The starting design was a 65-residue minibinder that laid its first strand and its helix against an FAD-dependent oxidoreductase from Lactobacillaceae. The structures and changes in binding described here were all computed, not measured, and may be mistaken.

Target sequence: MIKIGIHYDAHGIQVNDYLQTNIDHIYATGDVVAKSQPKITPVAIFESQYLAHQFTNETSEPINYPAIATTVFTMPRISQVGINIAAAKQDSRYTIENFDYTNDWYRQVGNDNAGSLILAFDEKNHLVGASEYSNDAVNTINGLVDMIELGVDHERVERLIYTFPSNQHSYFRKI

Starting design: DDDDDDDVLLILFASSSDSDAAEYSKDIFANVLGSADKEIYVLVITDDKLSLYKVVDGELVLIAS

Predicted starting complex, target first:
């Protein structure tokens, strides 16, 4: 690829919003692509599915990445989805809610109350981002992927009745 | 067209130890694009090798490694 003149930088192969390189008929997906999105398996699969839809003429639109959940498998886990929480804290268009698990009685009973959840809401009070550190962070954040991508608002949240007691019950009340 | 490979597609994959992404993506391309009028090549880049495949009749055929 280097010898055939494909444009690249320190972060990978440069592509346009259609995953096309500077050379006609050459496309790139996955970890080799210079992109801001995480270089993880589910994103590479999404990019491949997008190319398949483009090549079969099911779409003519540029790629539109959904909210992407990621985790770091430290102890405890650190997981996130949606807008960057640190950036959202600096932007008055967003409302930040913090849920400190230290005093959560259910997590205390299970001896697993280290951690916190941070939520970001837009001006229409839709959940747009989240970050959690805890041993259960992967499960928490996966549930919030659904809230974000399906556009679940406060009215719809009221219809969601989770098992009780549970981690989901305690944090979904914040939404 | 017959005298020109204008429709050749080369798709570059993840260079990581996560072979599941590479294999799943190859399956998508083989299954979806295997009967296309285009010649389709897939170059798979992993941590320690390059593998070039061609899509033939809905399957990936290894050409070079």
């Amino acid at each position: 690829m280097i010898k055939i003149g494909i444009h690249y930088d320190a972060h990978g192969i440069q592509v346009n919003d259609y995953l096309q390189t500077n050379i006609d008929h050459i496309y790139a997906t996955g970890d080799v692509v210079a992109k801001s999105q995480p270089k993880i398996t589910p994103v590479a699969i999404f990019e491949s599915q997008y190319l398949a839809h483009q090549f079969t003429n099911e779409t003519s639109e540029p790629i539109n990445y959904p909210a992407i959940a990621t985790t770091v498998f430290t102890m405890p886990r650190i997981s996130q989805v949606g807008i960057n929480i640190a950036a959202a804290k600096q932007d008055s268009r967003y409302t930040i809610e913090n849920f400190d698990y230290t005093n959560d009685w259910y997590r205390q009973v299970g001896n697993d109350n280290a951690g916190s959840l941070i939520l970001a809401f837009d001006e229409k009070n839709h959940l747009v981002g989240a970050s959690e550190y805890s041993n259960d962070a992967v499960n928490t954040i996966n549930g919030l992927v659904d809230m974000i991508e399906l556009g679940v608002d406060h009215e719809r949240v009221e219809r969601l009745i989770y098992t009780f007691p549970s981690n989901q019950h305690s944090y979904f009340r914040k939404i | 067209d017959d005298d020109d490979d204008d429709d050749v597609l080369l798709i570059l994959f993840a260079s990581s130890s996560d072979s599941d992404a590479a294999e799943y993506s190859k399956d998508i391309f083989a299954n979806v694009l295997g009967s296309a009028d285009k010649e389709i090549y897939v170059l798979v880049i992993t941590d320690d090798k390059l593998s070039l495949y061609k899509v033939v009749d809905g399957e990936l055929v290894l050409i070079a490694s």

The binder's strand paired with a target strand, the backbone of L10 hydrogen bonding to target H25 and Y27, and that of L12 to target Y27 and T29. The binder's helix lay along a target helix running from T41 to T56, meeting it mostly with nonpolar side chains, while binder S25 hydrogen bonded to target S48. A script chose the swaps, building each candidate from the best design so far, the working design.

The first candidate combined F13Y, D18N and A36Y. Strand residue F13 had grazed target T29, V32 and S48, loop residue D18 had hydrogen bonded to target T41, and loop residue A36 had no lasting contact. Predicted binding was essentially unchanged, and the starting design stayed. Y13 met target D31 and V32, N18 added a hydrogen bond to target D31, and Y36 reached target F55, but these contacts brought no net benefit.

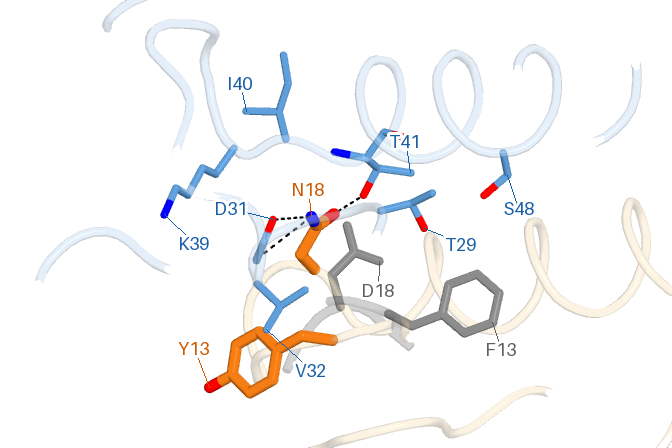
F13Y and D18N near target D31, V32 and T41, with old side chains gray, new ones orange and target residues blue. The close-ups each come from a single predicted structure, whose polar contacts are dashed; the discussion ignores those that don't recur across predictions.

L12I and A14G both altered the first strand, where L12 rested against target A28 and A14 only brushed target T29 through V32. Predicted binding was stronger, and this became the working design. I12 kept the strand pairing while also reaching target M1, I13 and I26, and G14 formed backbone hydrogen bonds with target T29 and D31. Fuller nonpolar packing, longer pairing or both could have been responsible.

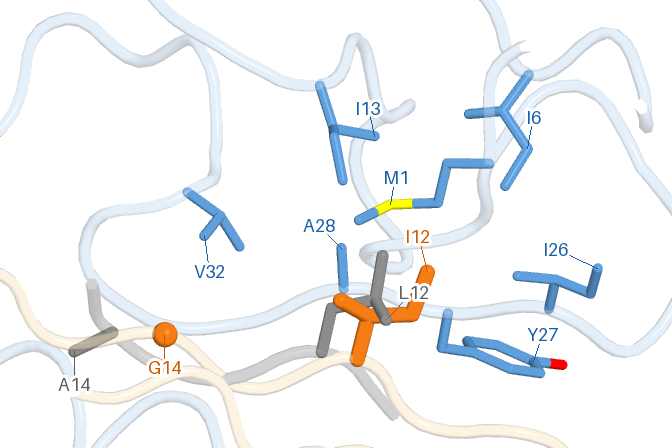
L12I and A14G beside target M1, I13, I26, A28 and V32.

I12E put a carboxylate where isoleucine had nestled among target M1, I13, I26 and A28. Computed binding went down sharply, and the complex could not be modelled reliably. Burying a charge in so nonpolar a pocket probably cost too much, and I12 stayed.

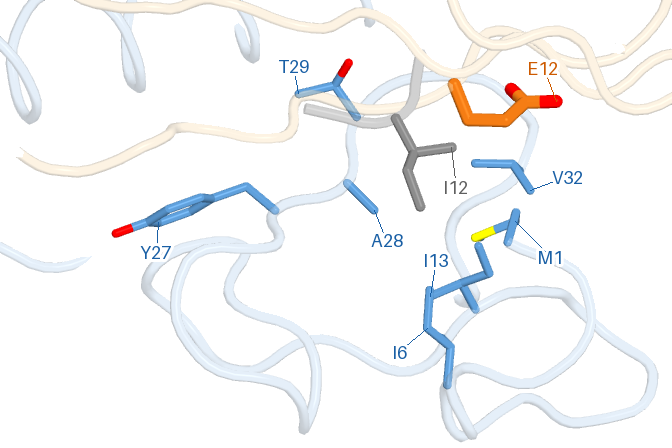
I12E near target M1, I13 and A28.

Earlier in the strand, L9R replaced a leucine touching target H25 and F55. The modelled interaction got stronger, and the swap was kept. R9 lay against target Y27 and F55, and binder I11 gained contact with target L51. Arginine may have suited this spot because its long stem and flat, charged tip can both lie along aromatic rings.

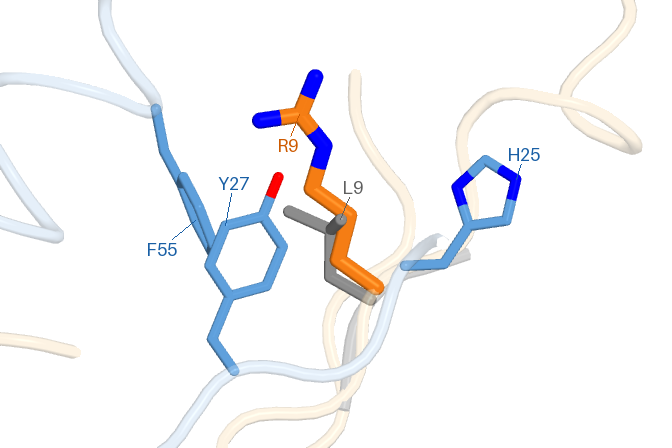
L9R with target H25, Y27 and F55.

L10E came paired with S17Y. L10 had joined the strand pairing and leaned on target I26, whereas loop residue S17 had no regular partner. Predicted binding was greatly reduced, leaving no dependable placement for the binder, and the pair was dropped. A charge beside target I26 was a plausible cause, though the tyrosine could not be excluded.

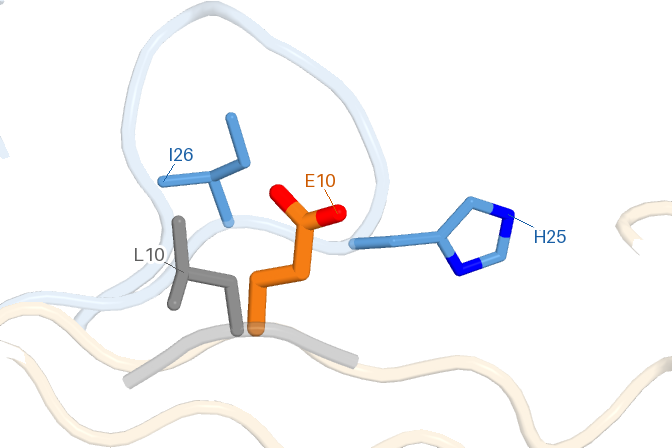
L10E beside target H25 and I26.

G14N added a side chain at the glycine whose backbone bonded to target T29 and D31. Predicted binding was much weaker, so glycine remained. N14 touched target D31 and V32, but the backbone bonds vanished, along with those from binder S16 to target D31. Since the original alanine had not made this pairing either, the close approach seemed to leave little room for a side chain.

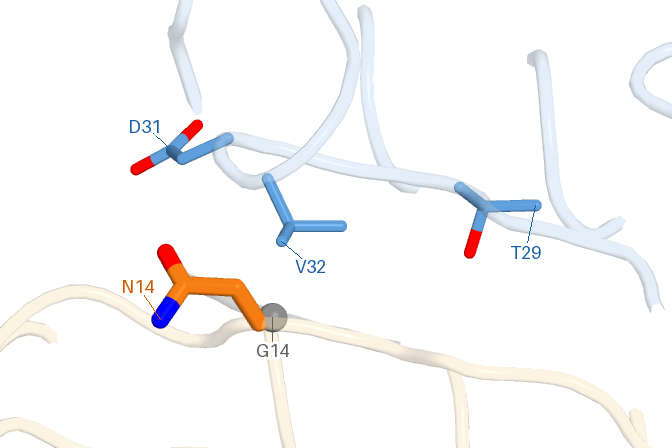
G14N near target T29, D31 and V32.

In the helix, I28S and F29T replaced an isoleucine lying against target S48 and Q49 and a phenylalanine against target S48. Computed binding fell steeply, no trustworthy arrangement emerged, and neither swap was retained. Small polar side chains presumably stripped the helix of packing surface and may also have loosened the binder's fold.

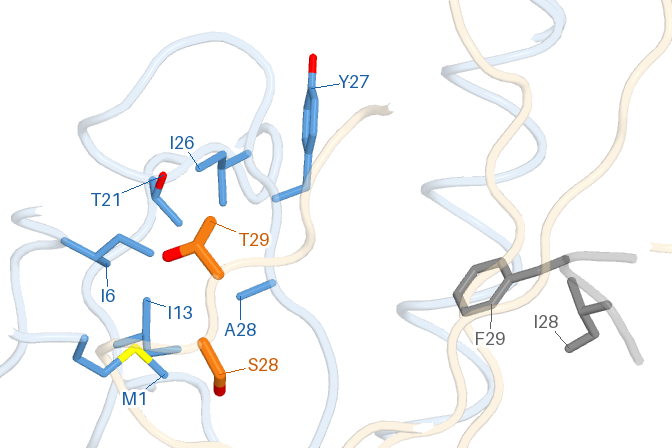
I28S and F29T, with the variant laid onto the earlier design's pose and target I13, I26, Y27 and A28 among the residues drawn.

I40V shortened a residue in the binder's second strand that just skimmed target F55. Predicted binding was about the same, and the working design stood. V40 settled against that ring, so either branched side chain apparently served.

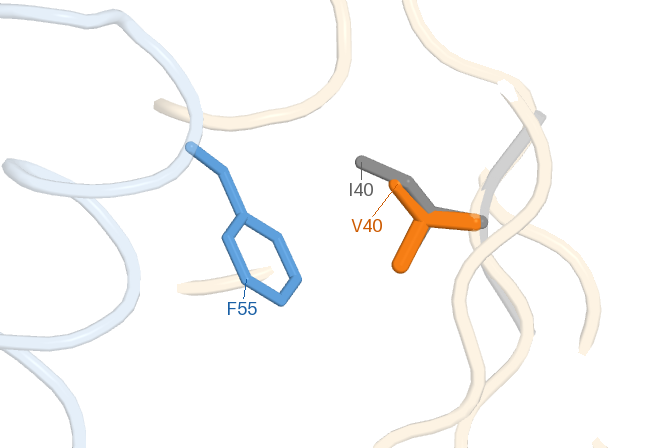
I40V next to target F55.

F29L exchanged the helix's phenylalanine, which touched target S48, for leucine. The modelled interaction got weaker, and F29 was retained. L29 still met target S48, but binder S16 lost its hydrogen bonds to target D31. The larger ring may have helped brace the binder in position.

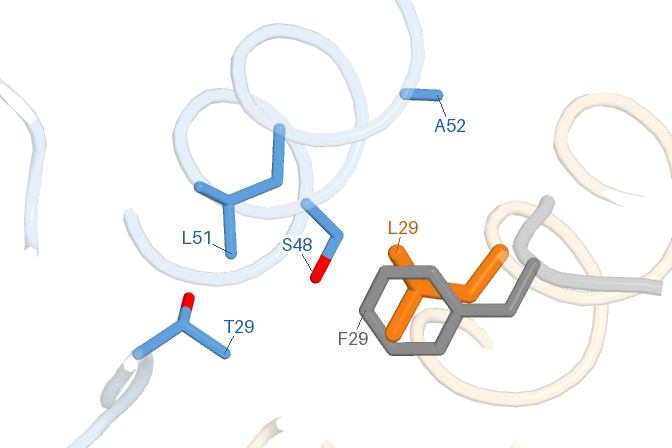
F29L among target T29, S48, L51 and A52.

I11R changed the strand residue that sat against target L51 and F55. Predicted binding was far weaker, with the binder's position left uncertain, and the swap was discarded. Unlike position 9, this site probably enclosed the side chain too fully to accommodate a charge.

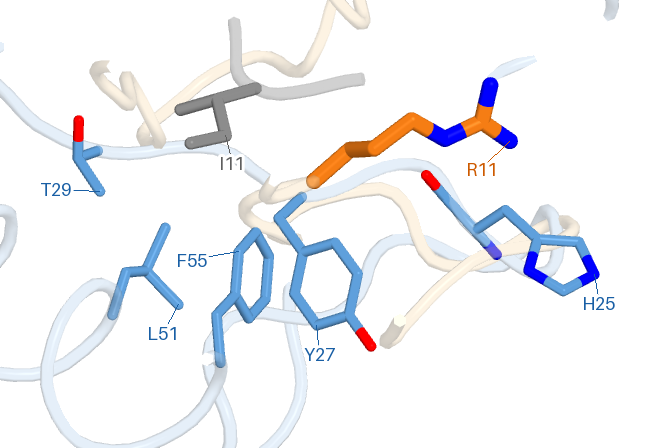
I11R near target Y27, L51 and F55, with the variant laid onto the earlier design's pose.

The helix swaps Y24I and V32L involved residues touching target I45 and A52, respectively. Predicted binding was improved, and both were carried forward. The new side chains kept the same partners, so the contacts alone did not explain the gain. A snugger aliphatic fit was possible, as was leucine's greater preference for helices compared with valine.

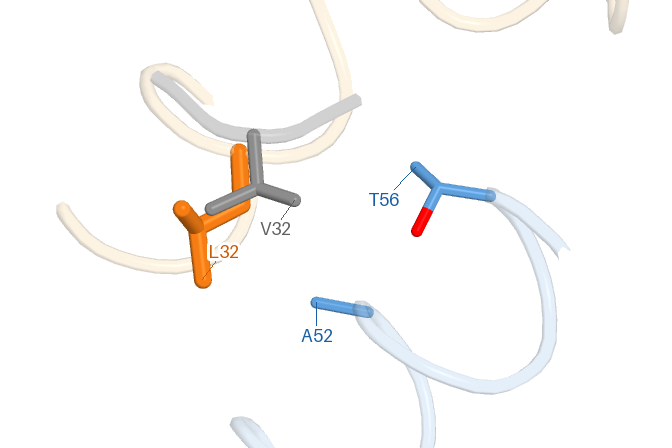
V32L beside target A52 and T56.

A21E enlarged a small helix residue that rested on target T41. Computed binding went down, so alanine stayed. E21 hydrogen bonded to that threonine, but binder S25 lost its bond to target S48 and binder I28 lost touch with target Q49. The longer side chain may have nudged the helix out of its seat.

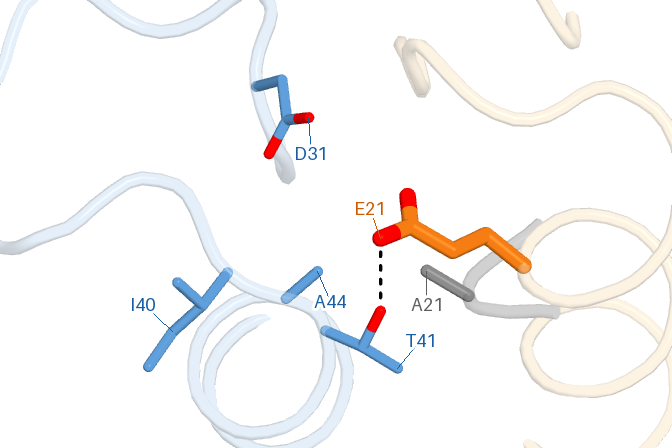
A21E near target D31, T41 and A44.

F13Y was then tried alone, at a phenylalanine that by now lay against target T29, G30 and A44. Predicted binding was reduced, and F13 was kept. Y13 held on to target T29 and G30 but not A44, and the bond from binder S25 to target S48 disappeared. The added hydroxyl was perhaps awkward to house between the target's strand and helix.

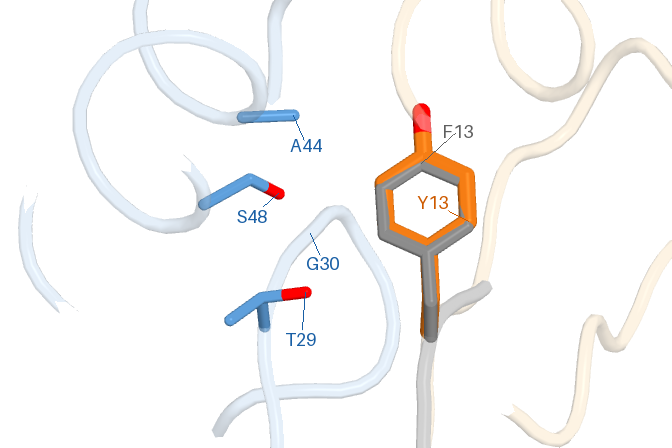
F13Y with target T29, G30, A44 and S48.

Another candidate joined L10F to D18V. L10 still paired with the target strand and touched target I26, while D18 no longer had a steady partner. The modelled interaction got much weaker, and the candidate was set aside. The binder shifted, neither new residue made lasting contact, and binder A21 and S25 parted from target T41 and S48. The bulky ring may have disrupted the strand pairing, although the valine's part was not separated out.

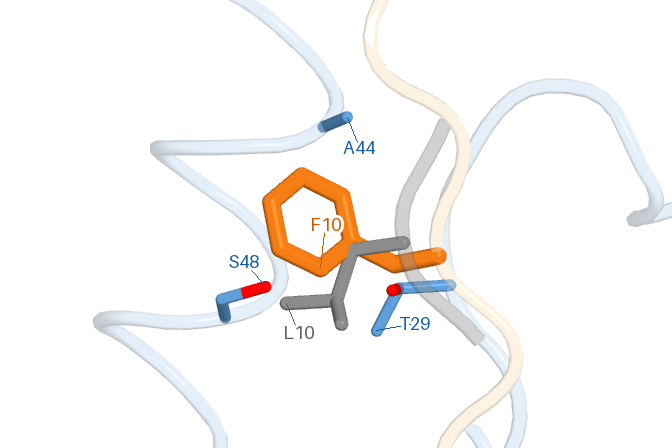
L10F with target T29, A44 and S48, the old binder laid onto the new pose.

G34A, A36Y and I40V were made together. In the loop after the helix, G34 had no stable contact and A36 barely reached target F55 and T56; binder I40 now leaned on target F55. Predicted binding was stronger, and all three entered the working design. Y36 and V40 both met target F55, A34 stayed clear of the target, and binder K38 lost a hydrogen bond to the target F55 backbone. Aromatic packing or a stiffer loop may have helped, but A36Y and I40V had each appeared in candidates showing no gain, so no single swap could be credited.

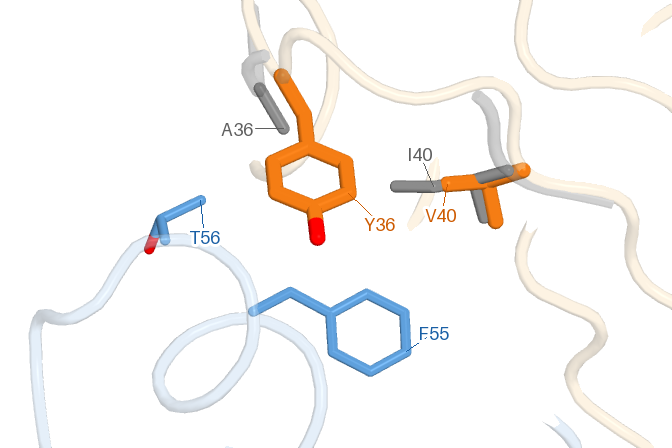
A36Y and I40V beside target F55 and T56.

D3I altered the binder's acidic N-terminal tail, at a position with no persistent target contact. Computed binding went down, and the aspartate remained. I3 reached target I26, a nonpolar contact that did not account for the decline.

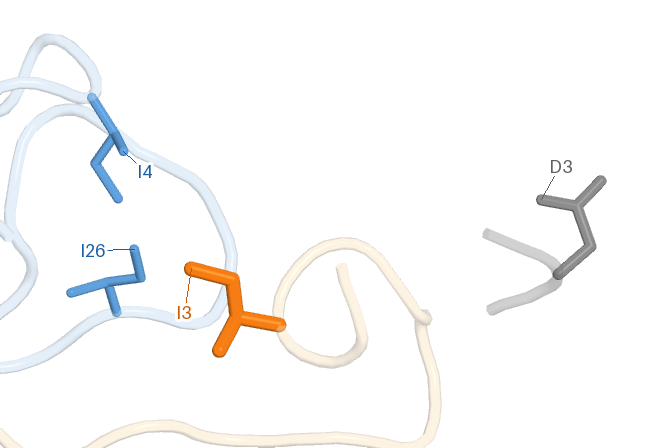
D3I near target I4 and I26, with the old binder laid onto the new pose.

D5P, F13Y and S17D formed the next candidate. D5 had a backbone hydrogen bond to target H25, F13 lay against target T29, G30 and A44, and S17 had no fixed partner. Predicted binding was weaker, and none was adopted. P5 lost the backbone bond, possibly because proline lacks an amide hydrogen and restricts the chain, and D17 found no partner. Y13 kept the phenylalanine's contacts this time, though its earlier solo result suggested it shared in the loss.

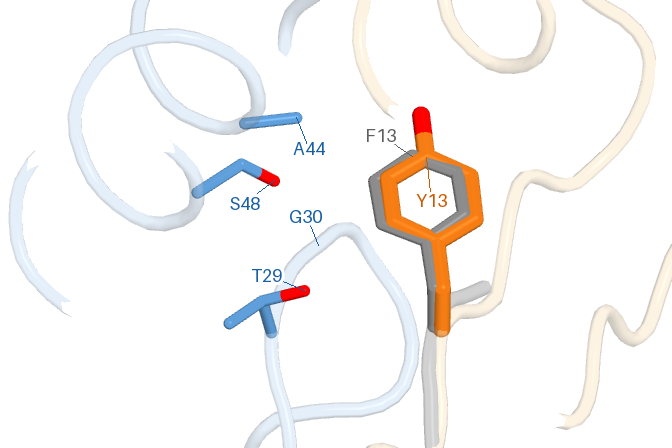
F13Y amid target T29, G30, A44 and S48.

R9W and I24L replaced the arginine lying on target Y27 and F55 and the isoleucine against target I45. The modelled interaction weakened greatly, and the working design was left as it was. W9 kept those partners and added target H25, while L24 still touched target I45. The contacts offered no explanation, and either swap could have been the cause.

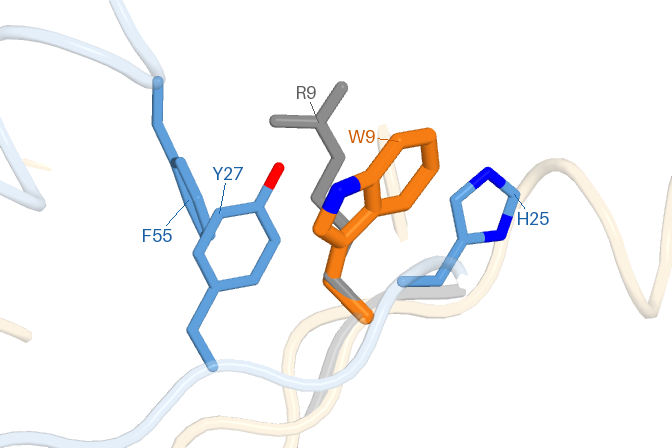
R9W beside target H25, Y27 and F55.

The best design overall therefore carried L9R, L12I, A14G, Y24I, V32L, G34A, A36Y and I40V. Its predicted binding was far stronger than that of the starting design, and its interface was modelled with confidence.

Final design: DDDDDDDVRLIIFGSSSDSDAAEISKDIFANLLASYDKEVYVLVITDDKLSLYKVVDGELVLIAS

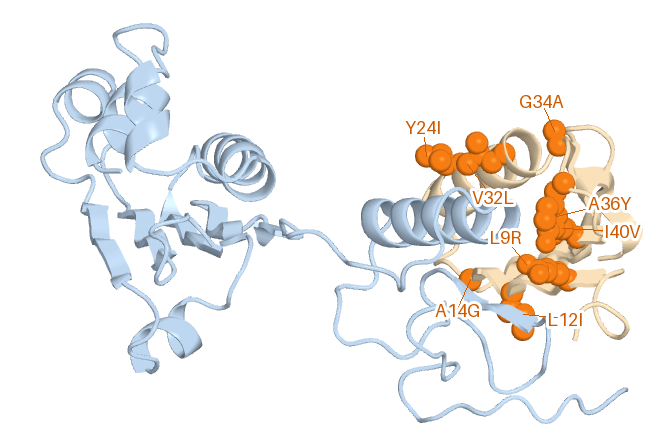
The whole final complex, with the target pale blue, the binder pale orange and side chains that differ from the start as orange spheres.

The predictions favored a binder strand paired with the target backbone from H25 to D31. Its side chains were best kept aliphatic at position 10 beside target I26, at 11 against target L51 and F55, and at 12 in the pocket of target M1, I13, I26 and A28. Arginine at 9 suited target Y27 and F55, phenylalanine was preferred to tyrosine at 13, and glycine at 14 appeared to let the pairing extend.

Along the target helix, the favored binder offered a small A21 to target T41, I24 to target I45, a hydrogen-bonding S25 and bulky nonpolar I28 and F29 around target S48, and L32 and L33 to target A52. Binder L33, Y36 and V40 gathered around target F55. The predictions argued against charges at binder positions 10 to 12, extra bulk at 14 or 21, smaller side chains at 29, and any new contact that came at the expense of the strand pairing or the seating of the helix.